# Side chains at the interface of a minibinder and a Gfa-like protein

The target was a Gfa-like protein from Novosphingobium, possibly a single domain of it. Its site combined strand residues, an arginine-bearing loop and a proline-rich tail.

Target sequence: MSYTGRCACGAVTLEIAGEPVATRQCWCRQCQRLAAGGPTHNAIFKGDDVTVSGTLASSAWQAASGNTLTFSFCPSCGTQVYGQSSARMHLKTVRFGALDEPHGLRPDMVIWTDDAPDWAQIDPALEQWPQQPPAPAAAPNPPTKA

Starting minibinder, 77 residues: GVEFFSKYIPAGSTPLEETEGYTRAARDLLREYGTPEAARAFIESLPADTATERMVQRTAIVVLDDVAAENRRRARQ

Here is the predicted structure of the unmutated complex.
Amino acid sequence: MSYTGRCACGAVTLEIAGEPVATRQCWCRQCQRLAAGGPTHNAIFKGDDVTVSGTLASSAWQAASGNTLTFSFCPSCGTQVYGQSSARMHLKTVRFGALDEPHGLRPDMVIWTDDAPDWAQIDPALEQWPQQPPAPAAAPNPPTKA
Amino acid sequence: GVEFFSKYIPAGSTPLEETEGYTRAARDLLREYGTPEAARAFIESLPADTATERMVQRTAIVVLDDVAAENRRRARQ
């Protein structure tokens, strides 16, 4: 399966060969800031599968380890395209909103539910994690009847 | 399954800490098993019945391949 994508203004386009290693809905605080108050929906691809055309801008966050996590977006329209770590340039976390419809991807799990606001509507059929999986002290909430 | 990786990616990990955890796990597995093929076989032997287990297995294999390729590049220098 392959995917195509673009930013809202069309200046940035994507072509993606292959399937993601995972799809996730994330409610961490950083994701809420990126998504204007909602969660992000992410497809994690092998970076070599993702070809980007056009110019991206990036913002960066430095971890204590010295590694950088970057978020790449179209500087003309602001569309968030993917995130990436300098420690693992071989993975790109592509935002669902950058993919052309229909793409057929669905989130397989929800993470950082502890950060979700009380008005969030989270699909009870999805595997849920209060924080980052895998976690030694917590198990996922079992799926509930849809 | 995910229990092996949870010591590398503890609860509360940021996205960056998650990525670094897979790297440490890959390095430890390569040291313990000696070859990328044996380390990969270990990862593939883990249960992959849940979405989290599949994610962890698939991600760990991508990171292992990256670390192994980096090691081969360094050895040629």
């Amino acid at each position: 399966m392959s995917y195509t994508g673009r930013c809202a203004c069309g200046a940035v386009t994507l072509e993606i060969a292959g399937e993601p290693v995972a799809t996730r809905q994330c409610w961490c605080r950083q994701c809420q800031r990126l998504a204007a108050g909602g969660p992000t929906h992410n497809a994690i691809f092998k970076g070599d599968d993702v070809t980007v055309s056009g110019t991206l801008a990036s913002s960066a966050w430095q971890a204590a380890s010295g590694n950088t996590l970057t978020f790449s977006f179209c500087p003309s329209c602001g569309t968030q395209v993917y995130g990436q770590s300098s420690a693992r340039m071989h993975l790109k976390t592509v935002r669902f909103g950058a993919l052309d419809e229909p793409h057929g991807l669905r989130p397989d799990m929800v993470i950082w539910t502890d950060d979700a606001p009380d008005w969030a509507q989270i699909d009870p059929a999805l595997e849920q994690w209060p924080q980052q999986p895998p976690a030694p002290a917590a198990a996922p909430n079992p799926p509930t009847k849809a | 399954g995910v229990e092996f990786f949870s010591k590398y990616i503890p609860a509360g990990s940021t996205p960056l800490e998650e990525t670094e955890g897979y790297t440490r796990a890959a390095r430890d597995l390569l040291r313990e098993y000696g070859t990328p093929e044996a380390a990969r076989a270990f990862i593939e032997s883990l249960p992959a019945d849940t979405a989290t287990e599949r994610m962890v297995q698939r991600t760990a294999i991508v990171v292992l391949d990256d670390v192994a390729a980096e090691n081969r590049r360094r050895a040629r220098q």

The binder's fourth helix lay across the target's Val21, Ala22, Met109 and Trp129, while its second helix met the loop around target Arg88. All structures and binding effects described here came from computation, not experiment. Each mutant was compared with the parent sequence, meaning the best design up to that point.

## The fourth helix and its surroundings

Lysine in place of Val2, with aspartate in place of Ala51, was predicted to impair binding severely. No reliable complex emerged. Val2 had rested on target Pro134, while Ala51 had touched target Asp108 and hydrogen-bonded through its backbone to target Glu127. A carboxylate between those acidic residues would probably be repelled.

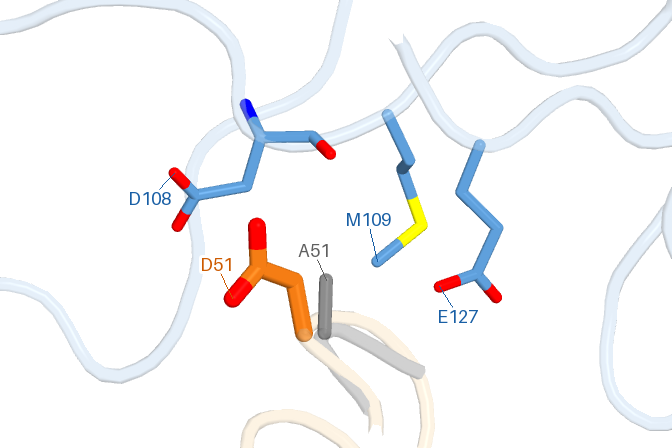
Aspartate in place of Ala51 near target Asp108, Met109 and Glu127, with the old side chain gray, the new one orange and target residues blue. Only one of the repeated predictions is pictured each time, with dashes for its possible hydrogen bonds; the text follows the consensus of the predictions, so the two can differ.

Arginines in place of Ala11 and Met55 were also predicted to impair binding greatly, leaving the binder's placement uncertain. Ala11 had only grazed the target, but Met55 had nestled against its Ala22, Arg24, Met109 and Pro133. That largely nonpolar patch, already bordered by an arginine, seemed a poor home for positive charge.

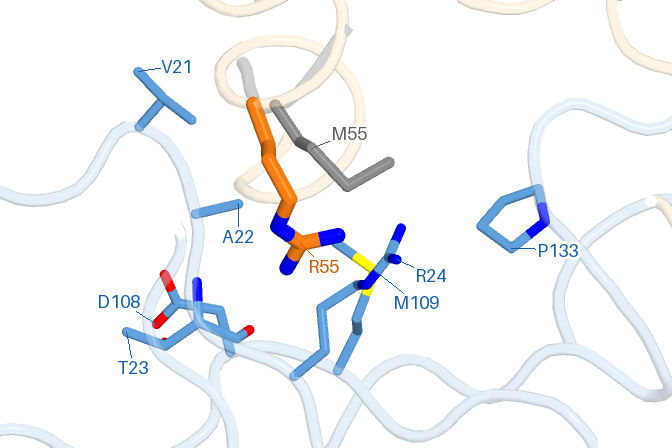
Arginine in place of Met55, with target Ala22, Arg24, Met109 and Pro133.

A large predicted loss of binding followed from arginine in place of Thr52 and methionine in place of Arg58. The mutant had no dependable pose. Thr52 had hydrogen-bonded to target Glu127 and Trp129, an arrangement a long charged chain might not reproduce, and Arg58 had leaned on target Val21.

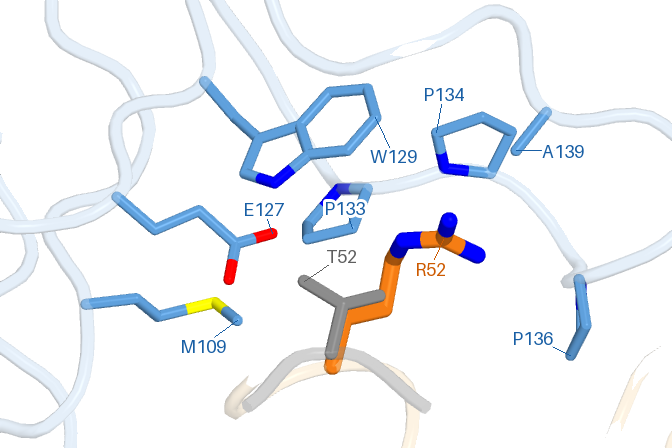
Arginine in place of Thr52, with target Glu127, Trp129 and Pro133.

Leucine in place of Met55, together with tyrosine in place of Arg58, was predicted to impair binding sharply, again without a convincing complex. Both are less flexible than the side chains they replaced, so hydrophobic character alone may not have sufficed to fit around target Val21 and Ala22.

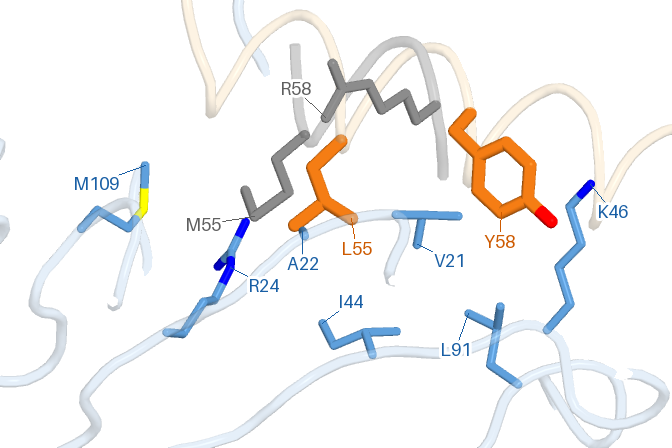
Leucine in place of Met55 and tyrosine in place of Arg58, with target Val21, Ala22 and Met109.

With tyrosine in place of Thr23 and leucine in place of Ala51, predicted binding was greatly impaired, and no pose could be trusted. Tyrosine removed a threonine that had hydrogen-bonded to target Arg88, while leucine may have crowded the close approach to target Asp108 and Glu127.

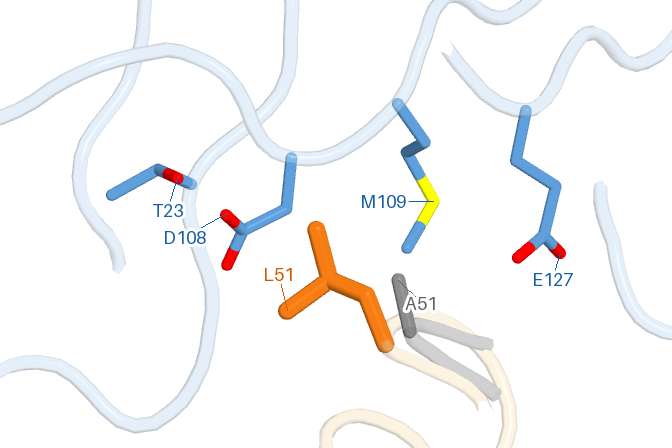
Leucine in place of Ala51, with target Asp108, Met109 and Glu127.

Tyrosine in place of Thr52, with valine in place of Ala68, was predicted to improve binding greatly. Tyr52 kept the backbone hydrogen bond to target Glu127 and gave up threonine's side-chain bonds, but its ring reached beyond target Trp129 to Pro133 and Pro134. Aromatic rings stack well on proline, a plausible source of the gain, although Val68, which made no lasting target contact, was never tested separately. The binder also shifted: Pro15 met target Arg88, while Met55 left target Arg24 and Pro133. This mutant became the parent sequence.

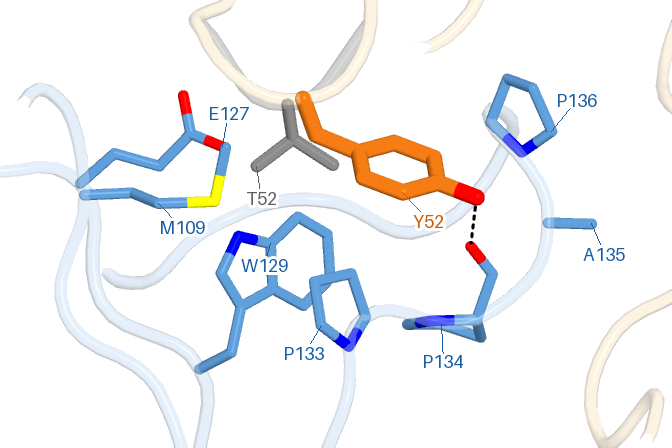
Tyrosine in place of Thr52, with target Trp129, Pro133 and Pro134.

Glycine in place of Ala51 and isoleucine in place of Arg58 were predicted to impair binding heavily, giving no credible pose. Glycine removed the methyl group that lay against target Asp108 and Met109, and it tends to loosen helices. Branched isoleucine may also have fitted target Val21 less well than arginine's flexible stem.

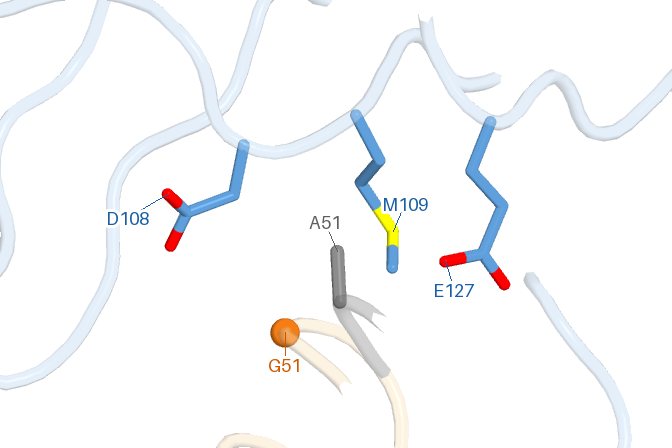
Glycine in place of Ala51, with target Asp108, Met109 and Glu127.

## The binder's loops and nearby helix positions

Glycine in place of Ala11, paired with phenylalanine in place of Leu16, was predicted to impair binding. Leu16 had brushed target Asn67 and Ala87, whereas the phenyl ring found no steady partner. As the binder shifted, Gly11 skimmed target Ala137 and Ala138, and Ser6, Ile9 and Tyr52 gained contacts along that tail. However, Pro15 lost its packing and Glu18 its salt bridge with target Arg88, which may have outweighed those gains.

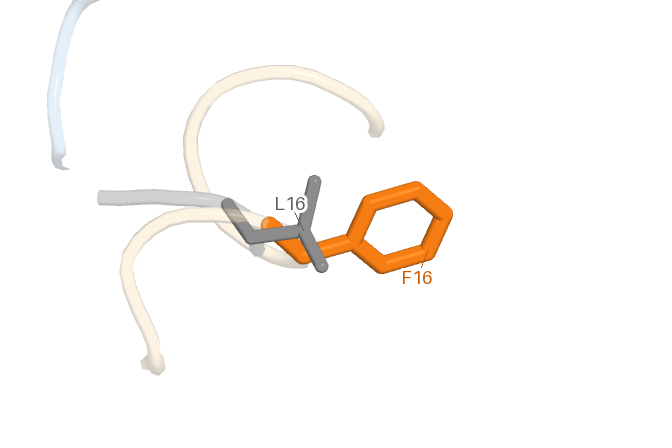
Phenylalanine in place of Leu16, with no target residue near enough to be drawn.

Valine in place of Pro10 and leucine in place of Ala51 brought a severe predicted impairment, with no well-defined complex. Pro10 had made no lasting target contact, though it may have stiffened its loop. Together with the aspartate, glycine and earlier leucine mutants, this suggested that position 51 needed alanine's particular size.

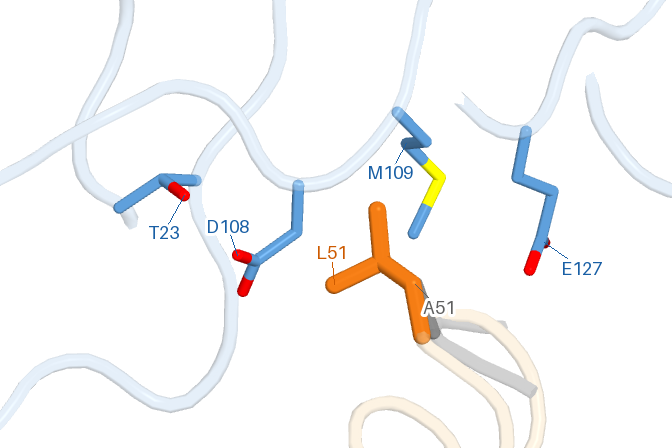
Leucine in place of Ala51, beside target Asp108, Met109 and Glu127.

Isoleucine in place of Val2 and asparagine in place of Arg54 left predicted binding essentially unchanged. Position 2 no longer held onto the target with either side chain, and position 54 only grazed target Val21 before and after. The parent sequence was retained.

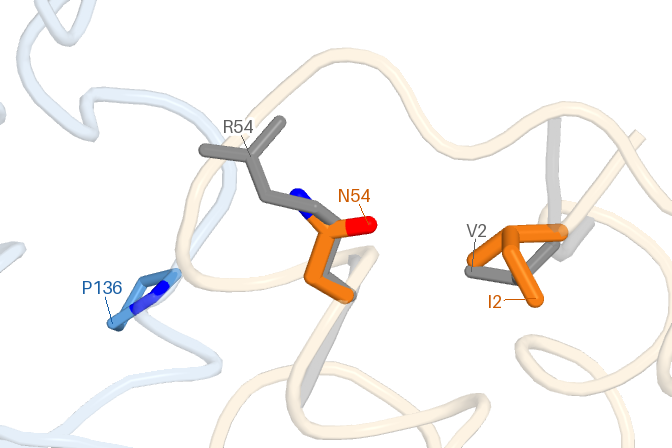
Isoleucine in place of Val2 and asparagine in place of Arg54, with target Pro136.

Valine in place of Ala11, with arginine in place of Glu20, was predicted to improve binding. Ala11 had skimmed target Pro134 and Ala135, whereas Val11 settled on target Ala137 and Ala138. Binder Phe5, Ser6 and Ile9 also engaged the tail, though Met55 lost target Met109. A better-held tail may have helped, this time without the losses at target Arg88. Position 20 had no steady contact before or after, so its contribution was unclear. Both changes were carried forward.

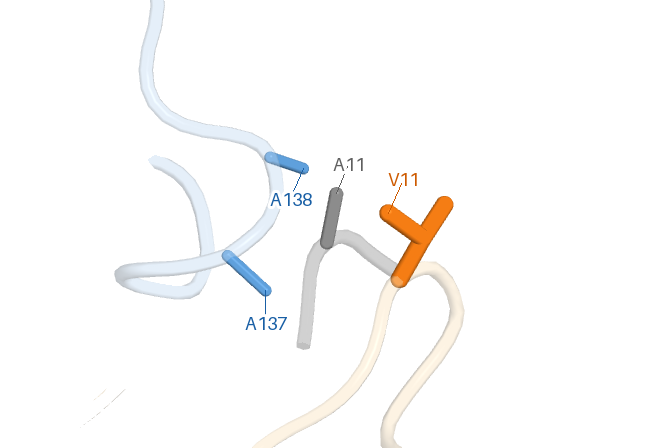
Valine in place of Ala11, with target Ala137 and Ala138.

Alanine in place of Val11, with glutamate in place of Pro47, was predicted to improve binding further. Proline had not engaged the target, but Glu47 formed a salt bridge with target Lys145. The restored Ala11 still touched target Ala138, while Ser6 hydrogen-bonded to the backbone of target Pro136 and Ile9 made a backbone-to-backbone bond with target Ala137. Valine thus appeared unnecessary for holding the tail. This mutant became the parent sequence.

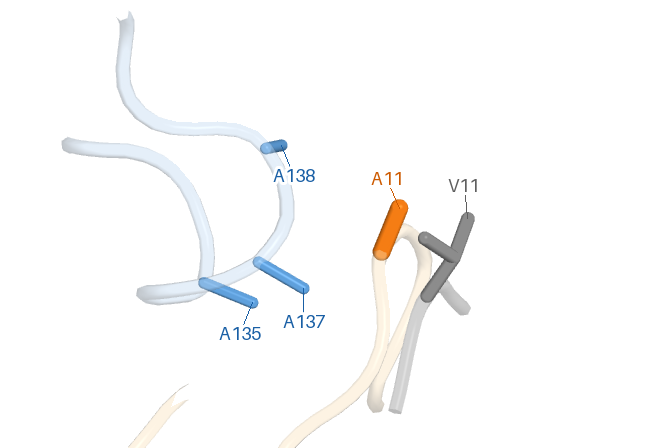
Alanine in place of Val11, with target Ala135, Ala137 and Ala138.

## The target's tail and its Arg88–His90 loop

Tryptophan in place of Tyr52 and glutamate in place of Val56 were predicted to impair binding. By now Tyr52 hydrogen-bonded to the backbone of target Pro134 and Ala135. Tryptophan packed against target Met109, Trp129 and Pro133 but, lacking the hydroxyl, did not keep those bonds. Glu56 merely brushed target Pro136, where valine had sat snugly, and Ser6 and Ile9 lost their hydrogen bonds to the tail.

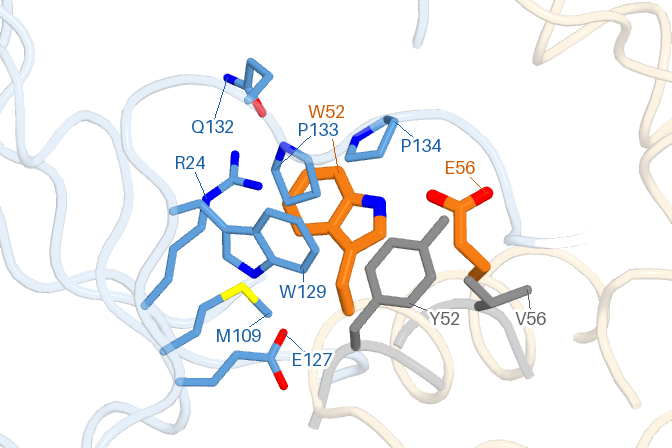
Tryptophan in place of Tyr52 and glutamate in place of Val56, with target Trp129, Pro133 and Pro134.

For tyrosine in place of Glu47 and lysine in place of Tyr52, the prediction was greatly impaired binding and no reliable pose. The changes removed both the charge partner of target Lys145 and the ring against the target's prolines. Like arginine earlier, lysine probably suited the nonpolar surroundings of position 52 poorly.

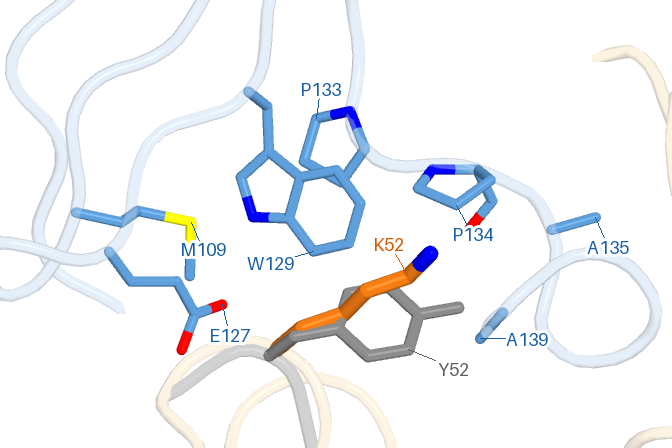
Lysine in place of Tyr52, with target Trp129, Pro133 and Pro134.

Serine in place of Pro15 and alanine in place of Glu18 were predicted to impair binding severely. Both original residues had held target Arg88, proline by packing and glutamate by a salt bridge. Ser15 only skimmed target Asn67 and Ala87, and Ala18 had no steady partner. Ser6 and Ala11 also lost contacts with the tail. The result pointed to Arg88 as an anchor.

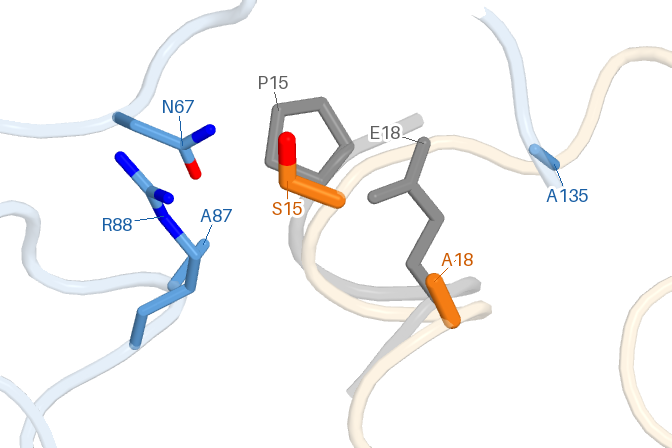
Serine in place of Pro15 and alanine in place of Glu18, with target Asn67, Ala87 and Arg88.

Tryptophan in place of Thr19, with serine in place of Asp49, was predicted to impair binding greatly. Thr19 had hydrogen-bonded to the backbone of target Ala87. Tryptophan instead covered target Arg88, His90 and Leu91 and hydrogen-bonded to His90, but Pro15 lost Arg88, and Val62 and Val63 lost His90. The large ring apparently gained contacts at its neighbours' expense. Ser49 also gave up a faint contact with target Lys145.

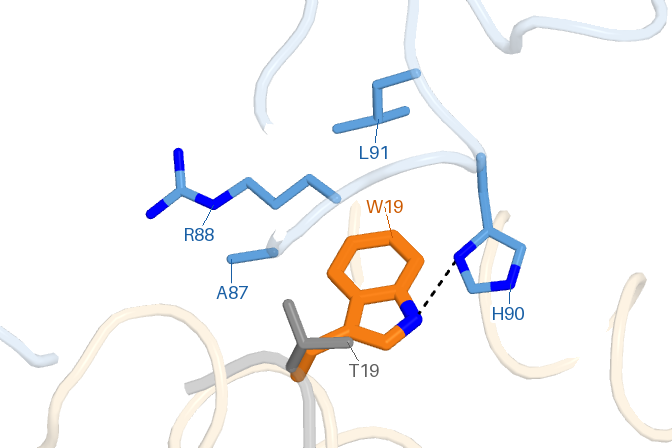
Tryptophan in place of Thr19, with target Ala87, Arg88, His90 and Leu91.

Predicted binding was impaired by phenylalanine in place of Ser6 and isoleucine in place of Tyr52. The new side chains found nonpolar partners, Phe6 at target Pro136 and Ala137, and Ile52 at target Trp129, Pro136 and Ala139. Neither had a hydroxyl to bond with the tail's backbone, however, and the backbone bonds from Ile9 to target Ala137 and from positions 51 and 52 to target Glu127 disappeared too. Packing alone seemed a poor substitute.

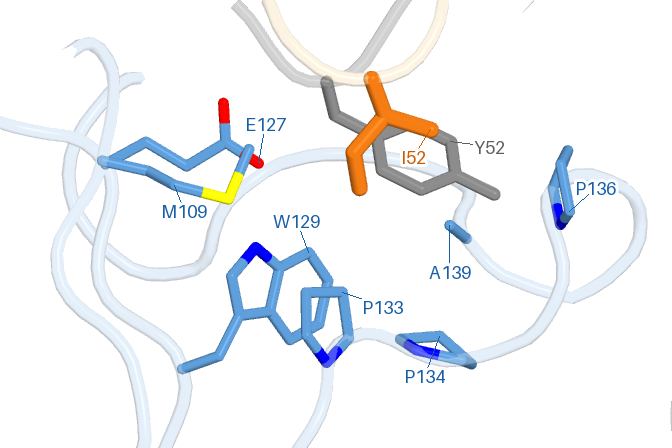
Isoleucine in place of Tyr52, with target Trp129, Pro136 and Ala139.

Serine in place of Val62 and threonine in place of Asp66 were predicted to impair binding. Thr66 removed a negative charge near target Asp48, which might have been expected to help. But the smaller Ser62 kept only target Lys46 and lost His90, as did binder Thr19. Thinner packing around that histidine probably cost more than any relief of repulsion gained.

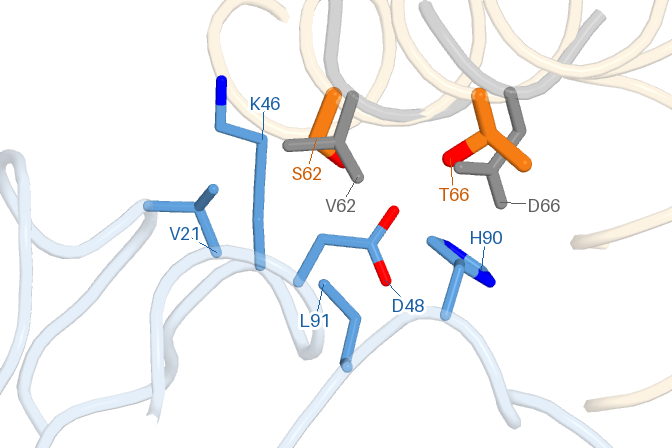
Serine in place of Val62 and threonine in place of Asp66, with target Lys46, Asp48 and His90.

## The interface as a whole

The best design carried Arg20, Glu47, Tyr52 and Val68. It had a confidently modelled interface and was predicted to bind far better than the start.

Final sequence: GVEFFSKYIPAGSTPLEETRGYTRAARDLLREYGTPEAARAFIESLEADTAYERMVQRTAIVVLDDVVAENRRRARQ

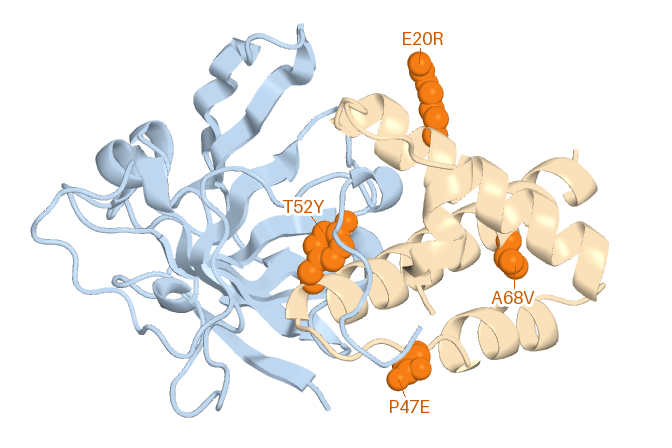
The final complex, with the target pale blue, the binder pale orange and side chains that differ from the start as orange spheres.

Because changes came in pairs, preferences at single positions remained inferences. The predictions favored tyrosine at binder position 52, offering a ring for target Trp129, Pro133 and Pro134 and a hydroxyl for the tail's backbone. Around it they favored a small Ala51 beside target Asp108 and Glu127, and flexible Met55 and Arg58 over target Ala22 and Val21. Nonpolar Phe5, Ile9 and Val56, with the hydroxyl of Ser6, held the tail, and acidic Glu47 paired with target Lys145.

At the target's Arg88–His90 loop, the predictions favored Pro15 and acidic Glu18 against the arginine, and compact Thr19, Val62 and Val63 against the histidine. They argued against positive charge at binder positions 52 and 55, replacing Ala51, adding bulk at 19, and trading hydrogen bonds to the target's backbone for extra nonpolar contact.